# Fitting a nanobody to Aspergillus methylisocitrate lyase

The starting nanobody covers a largely helical surface of Aspergillus methylisocitrate lyase. Here the target offers charged K55, E62 and E66 beside Y59, A63, I68 and W78.

Target sequence: MPLHTCPTDKPLDLGLWDYLTNTEGLHGSHDDPRFEMAKHQFGDAAKNFKIQHHKARMYYHEAKSEGIVEEEMSFERWSQVNMPALQMALREFQYKKDQLVQVGLMIYGPGYHERMERGAHESATKAAADDGFFS

Starting nanobody: QVQLQESGGGLVQAGGSLRLSCAASGSILRVLIMGWYRQAPGKQRELVAAITSRGRTIYANSVKGRFTISRDNAANTVYLQMNSLKPEDTAVYYCNVFAQIGRGLFPEYWGQGTQVTVSS

Backbone model:
Amino acid sequence: MPLHTCPTDKPLDLGLWDYLTNTEGLHGSHDDPRFEMAKHQFGDAAKNFKIQHHKARMYYHEAKSEGIVEEEMSFERWSQVNMPALQMALREFQYKKDQLVQVGLMIYGPGYHERMERGAHESATKAAADDGFFS
Amino acid sequence: QVQLQESGGGLVQAGGSLRLSCAASGSILRVLIMGWYRQAPGKQRELVAAITSRGRTIYANSVKGRFTISRDNAANTVYLQMNSLKPEDTAVYYCNVFAQIGRGLFPEYWGQGTQVTVSS
């Protein structure tokens, strides 16, 4: 009998990739090697975070189903104590996200910032309507 | 206080089979999930298969229909039967055990890894 699985096919949590990498129409060099490297590093960190998050959710779900996790213990608190690899993956993901944003701003200027903020708003609205990550 | 003993890796030709084993011993209240991850050079470690104490399973899409996970709860031992092996299955395979060892203590344990090499 298969385990209940969290969706693992999403490339990034809540669509972050789409808005952080959208440079279409901006003034600047297409395929700038600095921006491409930052995208690659962010993508690797995002993939690892997704892997660690899926594992931690499987563990928490199984422990809860066995009735051996205190009922008030949230996944977040439980994982902070029990899943150090997830915590490290989260920090690395956030760090690489910030690096990508800084490189994007450096290369493409304030147009990148506006594009990123508009895309983040649209992505959050779409993700709220389509909660496929936790379906 | 928990030891994992892995066995069963090696070199095999494409289309062949291998069976991996991993036994958990030590001070364990219960073993919740046992499974196998693999890591090829330059890639992230990925889940291959996992199984709960009640026999529920999950498989990576790339191995479904070819690999079968099973466990012996009395022996705290997990097995991975790998059939129809492909060169893409070449990796170090790691046993992974999620266990309760005390009230509120749910560590995970990793084996030392065993090399599986599938030649074309």

Numbering is sequential along each chain, not an antibody scheme. Substitutions are always in the nanobody, and the partners they touch belong to the target. All structures and binding changes are computed, and none is confirmed by measurement.

## Variant 1

What do I33H, A50L and L105T do to the starting design? In CDR1, I33 rests against target Y59 and E62; A50 has no lasting partner, and L105 grazes target N82.

They are predicted to weaken binding greatly. No reliable pose emerges, so the cause cannot be located.

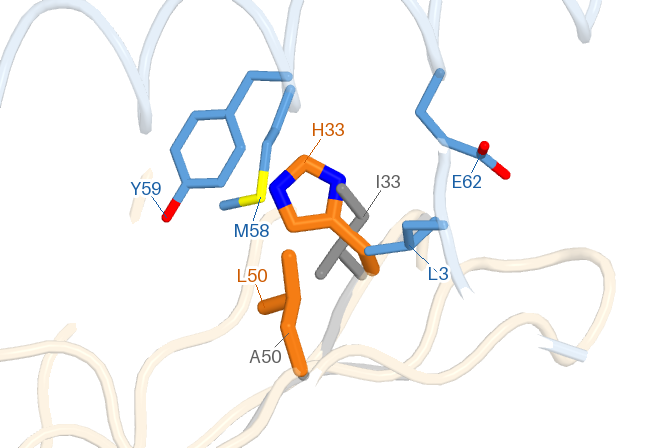
I33H and A50L overlaid on the earlier pose near target M58, Y59 and E62, with old side chains gray, new ones orange and target residues blue. In every panel, a dashed line is a polar contact in that particular model; only those that persist from model to model count as bonds in the text.

## Variant 2

How do N96K, F98L and E108Q fare in CDR3? N96 and E108 hydrogen-bond to target Y59, E108 also pairs with K55, and F98 lies against Y59, A63, W78 and M83.

The variant badly underperforms in silico and cannot be placed confidently. Removing an acid and adding a lysine near target K55 may be unfavorable.

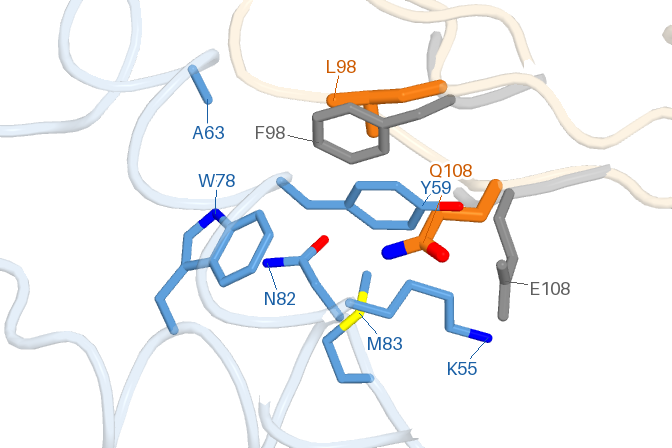
F98L and E108Q overlaid on the earlier pose near target K55, Y59 and W78.

## Variant 3

What if F98L accompanies R54K and I58E? In CDR2, R54 bonds to target S65's backbone and forms a salt bridge with E66, while I58 touches L3.

The modelled interaction gets stronger, making this the running best. K54 retains both partners, E58 hydrogen-bonds to target H54, and L98 keeps only Y59. Nanobody S53 also gains a bond to target E62. The new polar contacts may outweigh the lost aromatic packing.

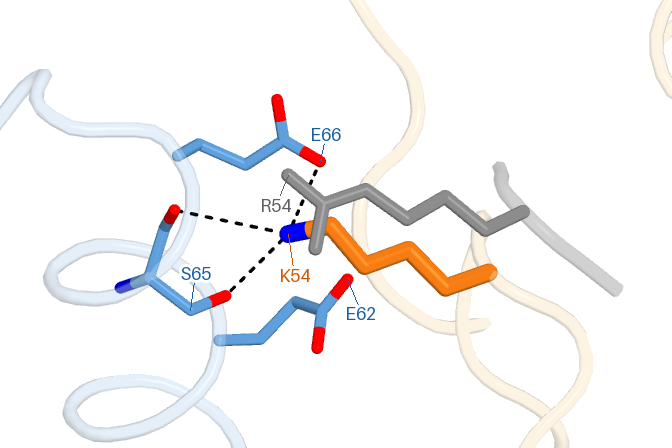
R54K beside target E62, S65 and E66.

## Variant 4

Do R56K and L105N matter, when R56 only brushes target H61 and L105 has no regular partner?

The pair is predicted to impair binding severely, leaving no dependable pose. Such sparse original contacts do not explain the loss.

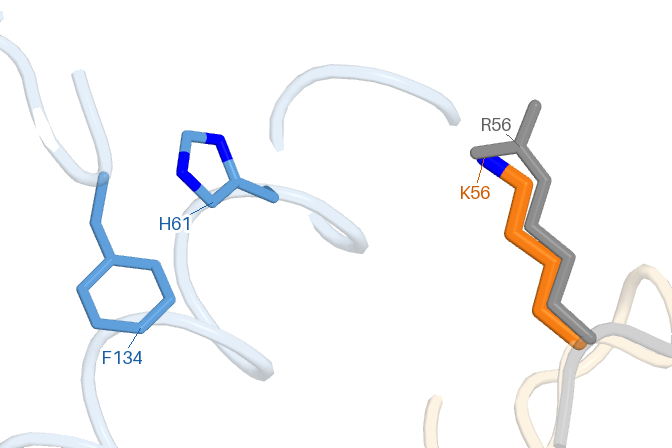
R56K near target H61 and F134.

## Variant 5

What about R56K with I101L, at a CDR3 position that makes no consistent contact?

This is expected to be a much weaker binder. Neither new side chain engages the target. Nanobody E58 loses its packing with target H54, and F106 with N82, suggesting an indirect effect.

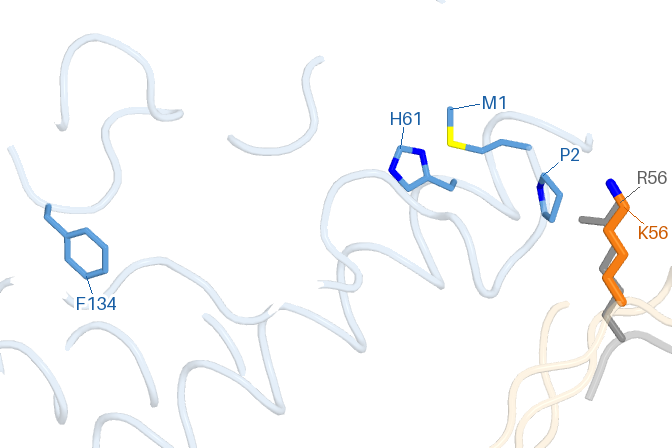
R56K near target M1, P2, H61 and F134.

## Variant 6

What follows from S53G, Q100L and G104S? S53 hydrogen-bonds to target E62 and E66, Q100 skims Y59 and I68, and G104 skims N82.

The modelled interaction gets weaker. L100 meets target I68, but G53 only grazes E62 and S104 has no partner. Losing the serine's bonds may contribute in this setting.

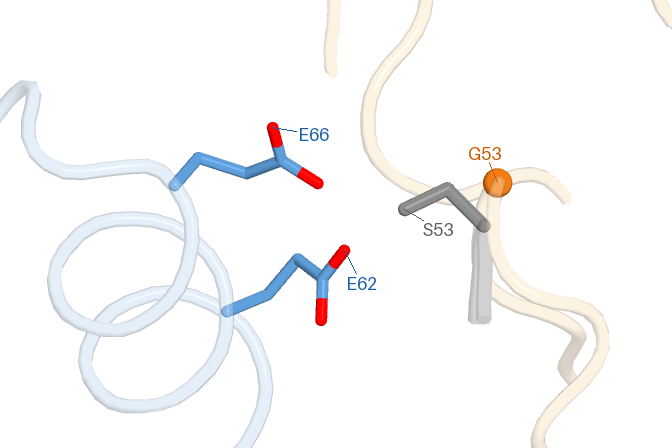
S53G beside target E62 and E66.

## Variant 7

How does the running best respond to L32V, K54Y, Q100Y and G104N? L32 spans target Y59, E62, A63, E66 and I68, K54 bonds to S65 and E66, and the other two touch lightly.

The variant underperforms in silico. Y100 reaches target I68 and N104 makes a backbone bond with N82. However, V32 keeps only E62 and A63, and Y54 cannot form the E66 salt bridge. Reduced reach and lost charge are plausible costs.

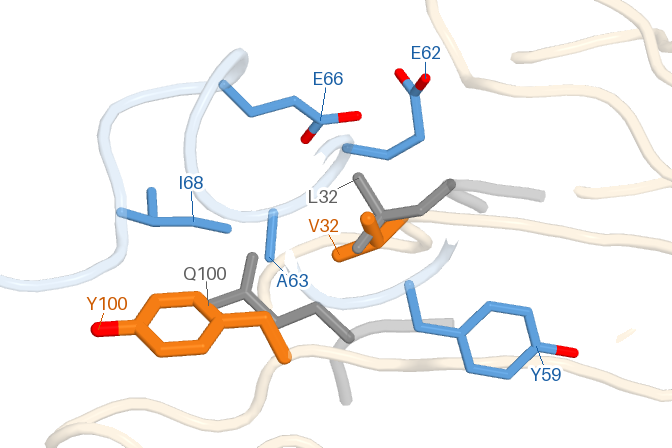
L32V and Q100Y near target Y59, E62, A63, E66 and I68.

## Variant 8

What happens with V31I, R56K and Q100L? V31 has no stable partner, R56 brushes target H61, and Q100 brushes Y59 and I68.

These are predicted to weaken binding. The new side chains make little contact, while nanobody L32 loses target Y59 and E62, and S53 loses E62. The loops may sit less snugly.

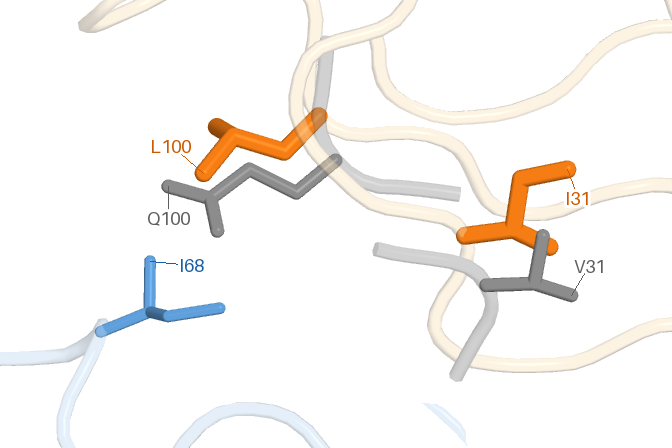
Q100L and V31I, shown with target I68.

## Variant 9

What comes of combining I33G, S53G, R56K and G102N? I33 lies against target M58 and E62, S53 bonds to E62 and E66, R56 grazes H61, and G102 has no steady partner.

The combination outperforms in silico and becomes the running best. The pose shifts: G53 bonds to target E62 through its backbone, K56 meets M58, and N102 remains unengaged. Nanobody L32 reaches target W78, M34's backbone bonds to Y59, and framework Y37 bonds to Q52. Removing bulk at 33 may let the helix settle closer, though no variant isolates this.

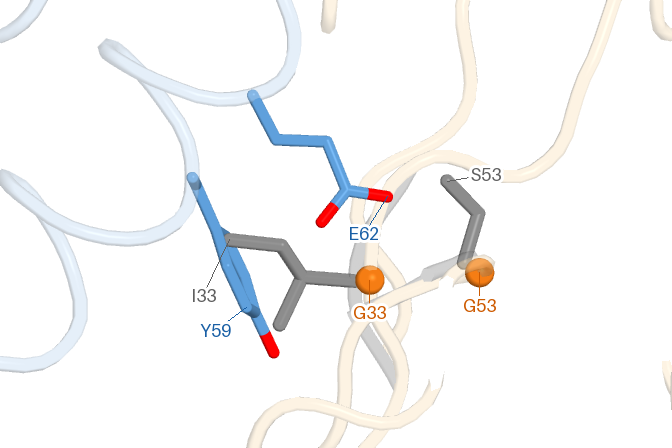
I33G and S53G near target Y59 and E62, with the old binder overlaid on the new pose.

## Variant 10

What is the effect of T57M and P107L, where T57 skims target M58 and P107 skims N82?

They are predicted to improve binding and join the running best. The contacts do not show why: M57 still only grazes target M58, L107 has no lasting partner, and nanobody E108 loses its salt bridge with target K55.

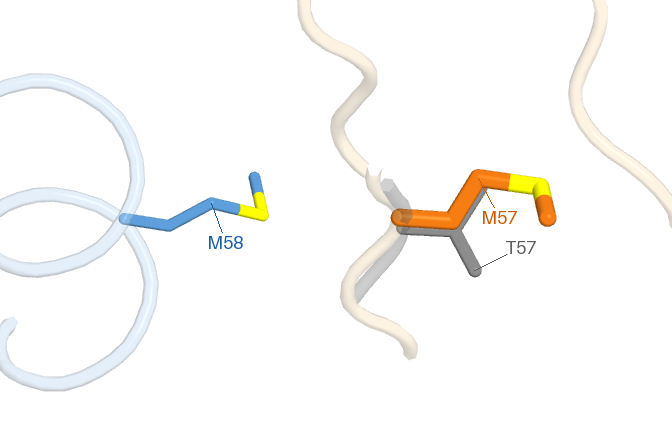
T57M beside target M58.

## Variant 11

How do L32R, G33A, K56S and Y59W perform? L32 sits against target Y59, A63 and W78, G33 grazes Y59, and K56 touches M58. The nanobody's own Y59 brushes target I51.

The modelled interaction gets far weaker, with no trustworthy pose. Placing a charge in the hydrophobic patch around position 32 is one possible cause.

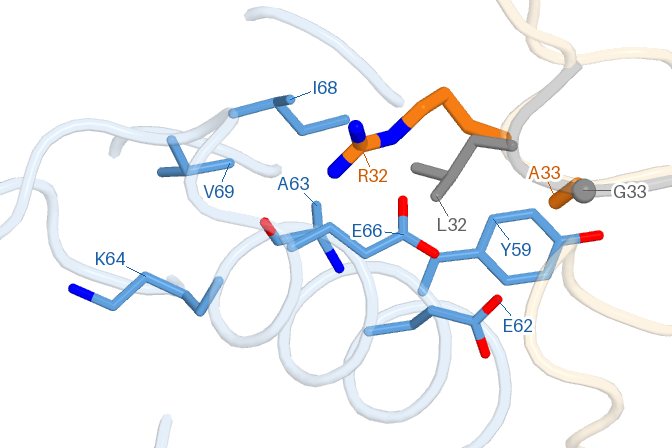
L32R and G33A overlaid on the earlier pose near target Y59, E62, A63 and I68.

## Variant 12

What if R30I accompanies the reversals K54R, E58I and L98F? R30 pairs with target E66, K54 contacts E62, S65 and E66, E58 touches H54 and M58, and L98 touches Y59 and W78.

This is expected to be a weaker binder. I30 gives up the E66 salt bridge, although R54 forms one. I58 adds target I51 and F98 adds N82 and M83, but nanobody L32 loses Y59 and W78. The larger ring may displace it.

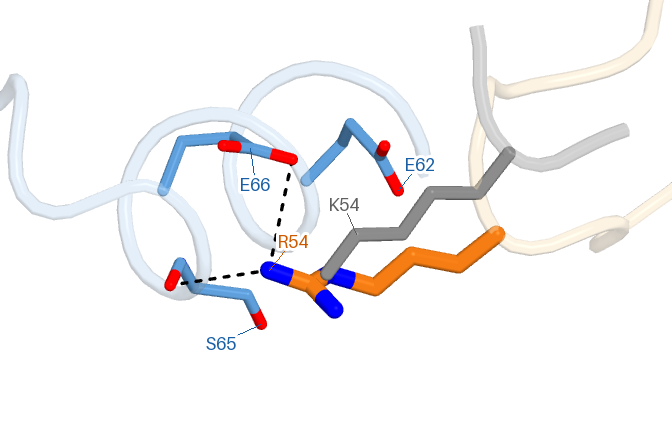
K54R beside target E62, S65 and E66.

## Variant 13

And K54R with A50F, where the small A50 lies against target K55 and Y59?

The pair is predicted to impair binding sharply. R54 pairs with target E66 and F50 adds H54 and M58, yet nanobody L32 loses Y59, A63 and W78. The bulky ring may wedge the surfaces apart.

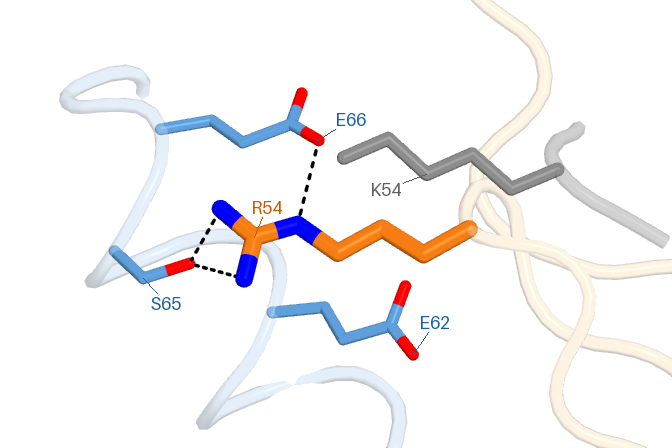
K54R near target E62, S65 and E66.

## Variant 14

What do G33P and N96S bring, given that G33 skims target Y59 and N96 now hydrogen-bonds to K55?

The variant falls far behind in silico, and its placement is uncertain. Proline might distort CDR1, and serine might be too short to reach target K55.

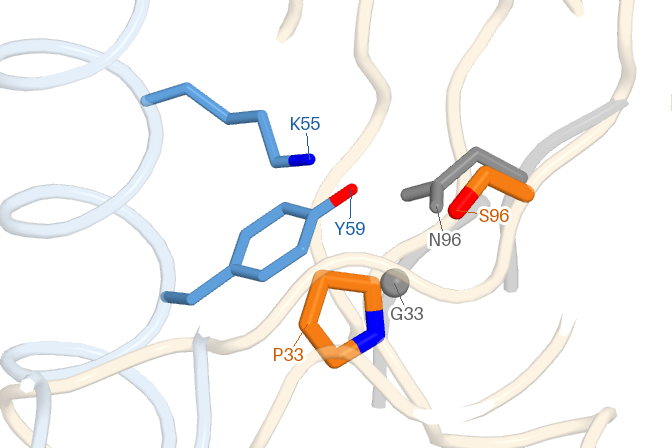
G33P and N96S overlaid on the earlier pose near target K55 and Y59.

## Variant 15

How do R30L, G33E, F106W and E108S fare together? R30 pairs with target E66, G33 grazes Y59, F106 touches I68 and N82, and E108 meets P84 and bonds to A85's backbone.

They are predicted to weaken binding greatly, and no credible pose results. Removing a positive charge and adding an acid near target E62 and E66 could be to blame.

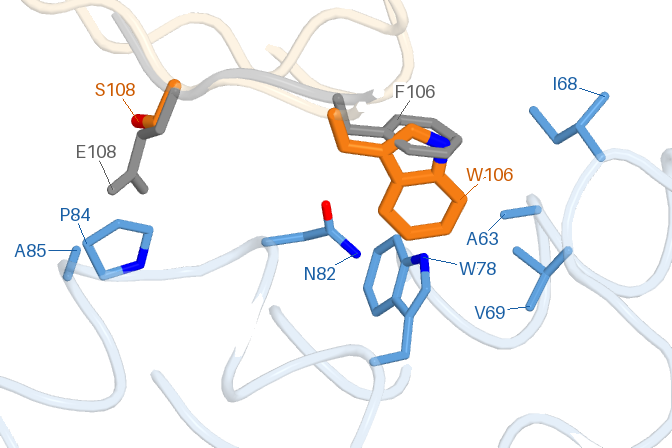
F106W and E108S overlaid on the earlier pose near target I68, N82, P84 and A85.

## Variant 16

What happens with R30W and K54Y? R30 pairs with target E66 and touches I68, while K54 contacts E62, S65 and E66.

The modelled interaction gets much weaker. W30 spreads across target E62, A63, E66 and I68, and Y54 hydrogen-bonds to E66, but framework contacts with target N48 disappear. Neutral rings probably complement this acidic patch less well than positive charges.

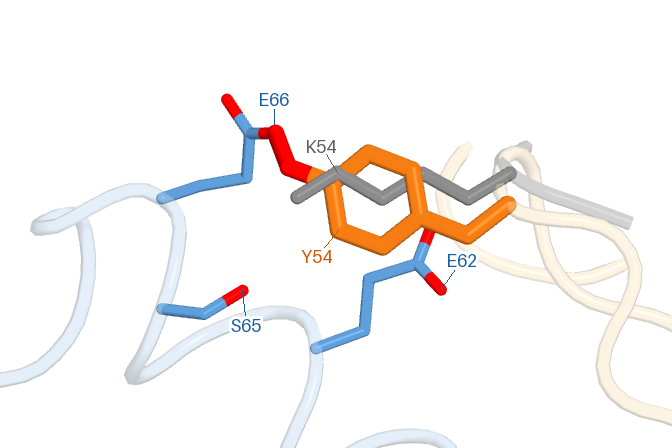
K54Y beside target E62, S65 and E66.

## What this target wants

Variant 10 is the overall best, carrying I33G, S53G, R54K, R56K, T57M, I58E, F98L, G102N and P107L. It is predicted to bind far more strongly than the start, with moderate confidence in its interface.

Final nanobody: QVQLQESGGGLVQAGGSLRLSCAASGSILRVLGMGWYRQAPGKQRELVAAITGKGKMEYANSVKGRFTISRDNAANTVYLQMNSLKPEDTAVYYCNVLAQINRGLFLEYWGQGTQVTVSS

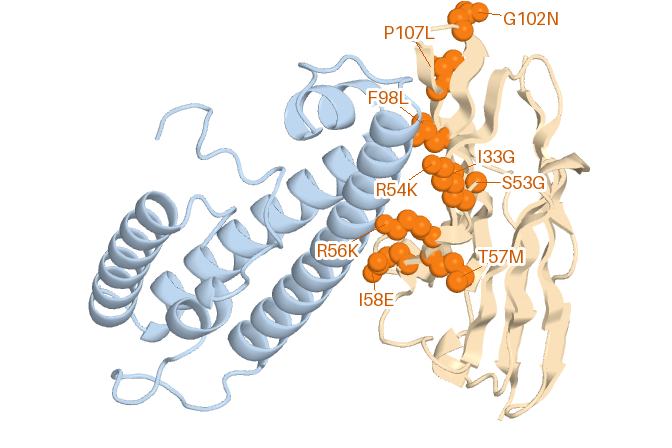
The final complex, with the target pale blue, the nanobody pale orange and changed side chains as orange spheres.

Every variant changes several residues, so individual preferences are inferences. The predictions favor positive side chains at nanobody 30 and 54, facing target E62, S65 and E66. They favor leucines at 32 and 98 against target Y59 and W78, with F106 beside I68 and N82.

Along the target's helix, they favor small residues at nanobody 33, 50 and 53, with backbone bonds from M34 to target Y59 and from G53 to E62. Nanobody T52, K56 and E58 cover target M58, while polar N96 and E108 bond to K55 and A85. Framework Y37, Q44, R45 and L47 extend the interface over target N48 to K55.

The predictions disfavor bulk at nanobody 50, loss of positive charge near target E66, and shortening or charging L32. Extra contacts alone are a poor guide, and context matters: F98L, S53G and R56K each appear in both predicted gains and losses.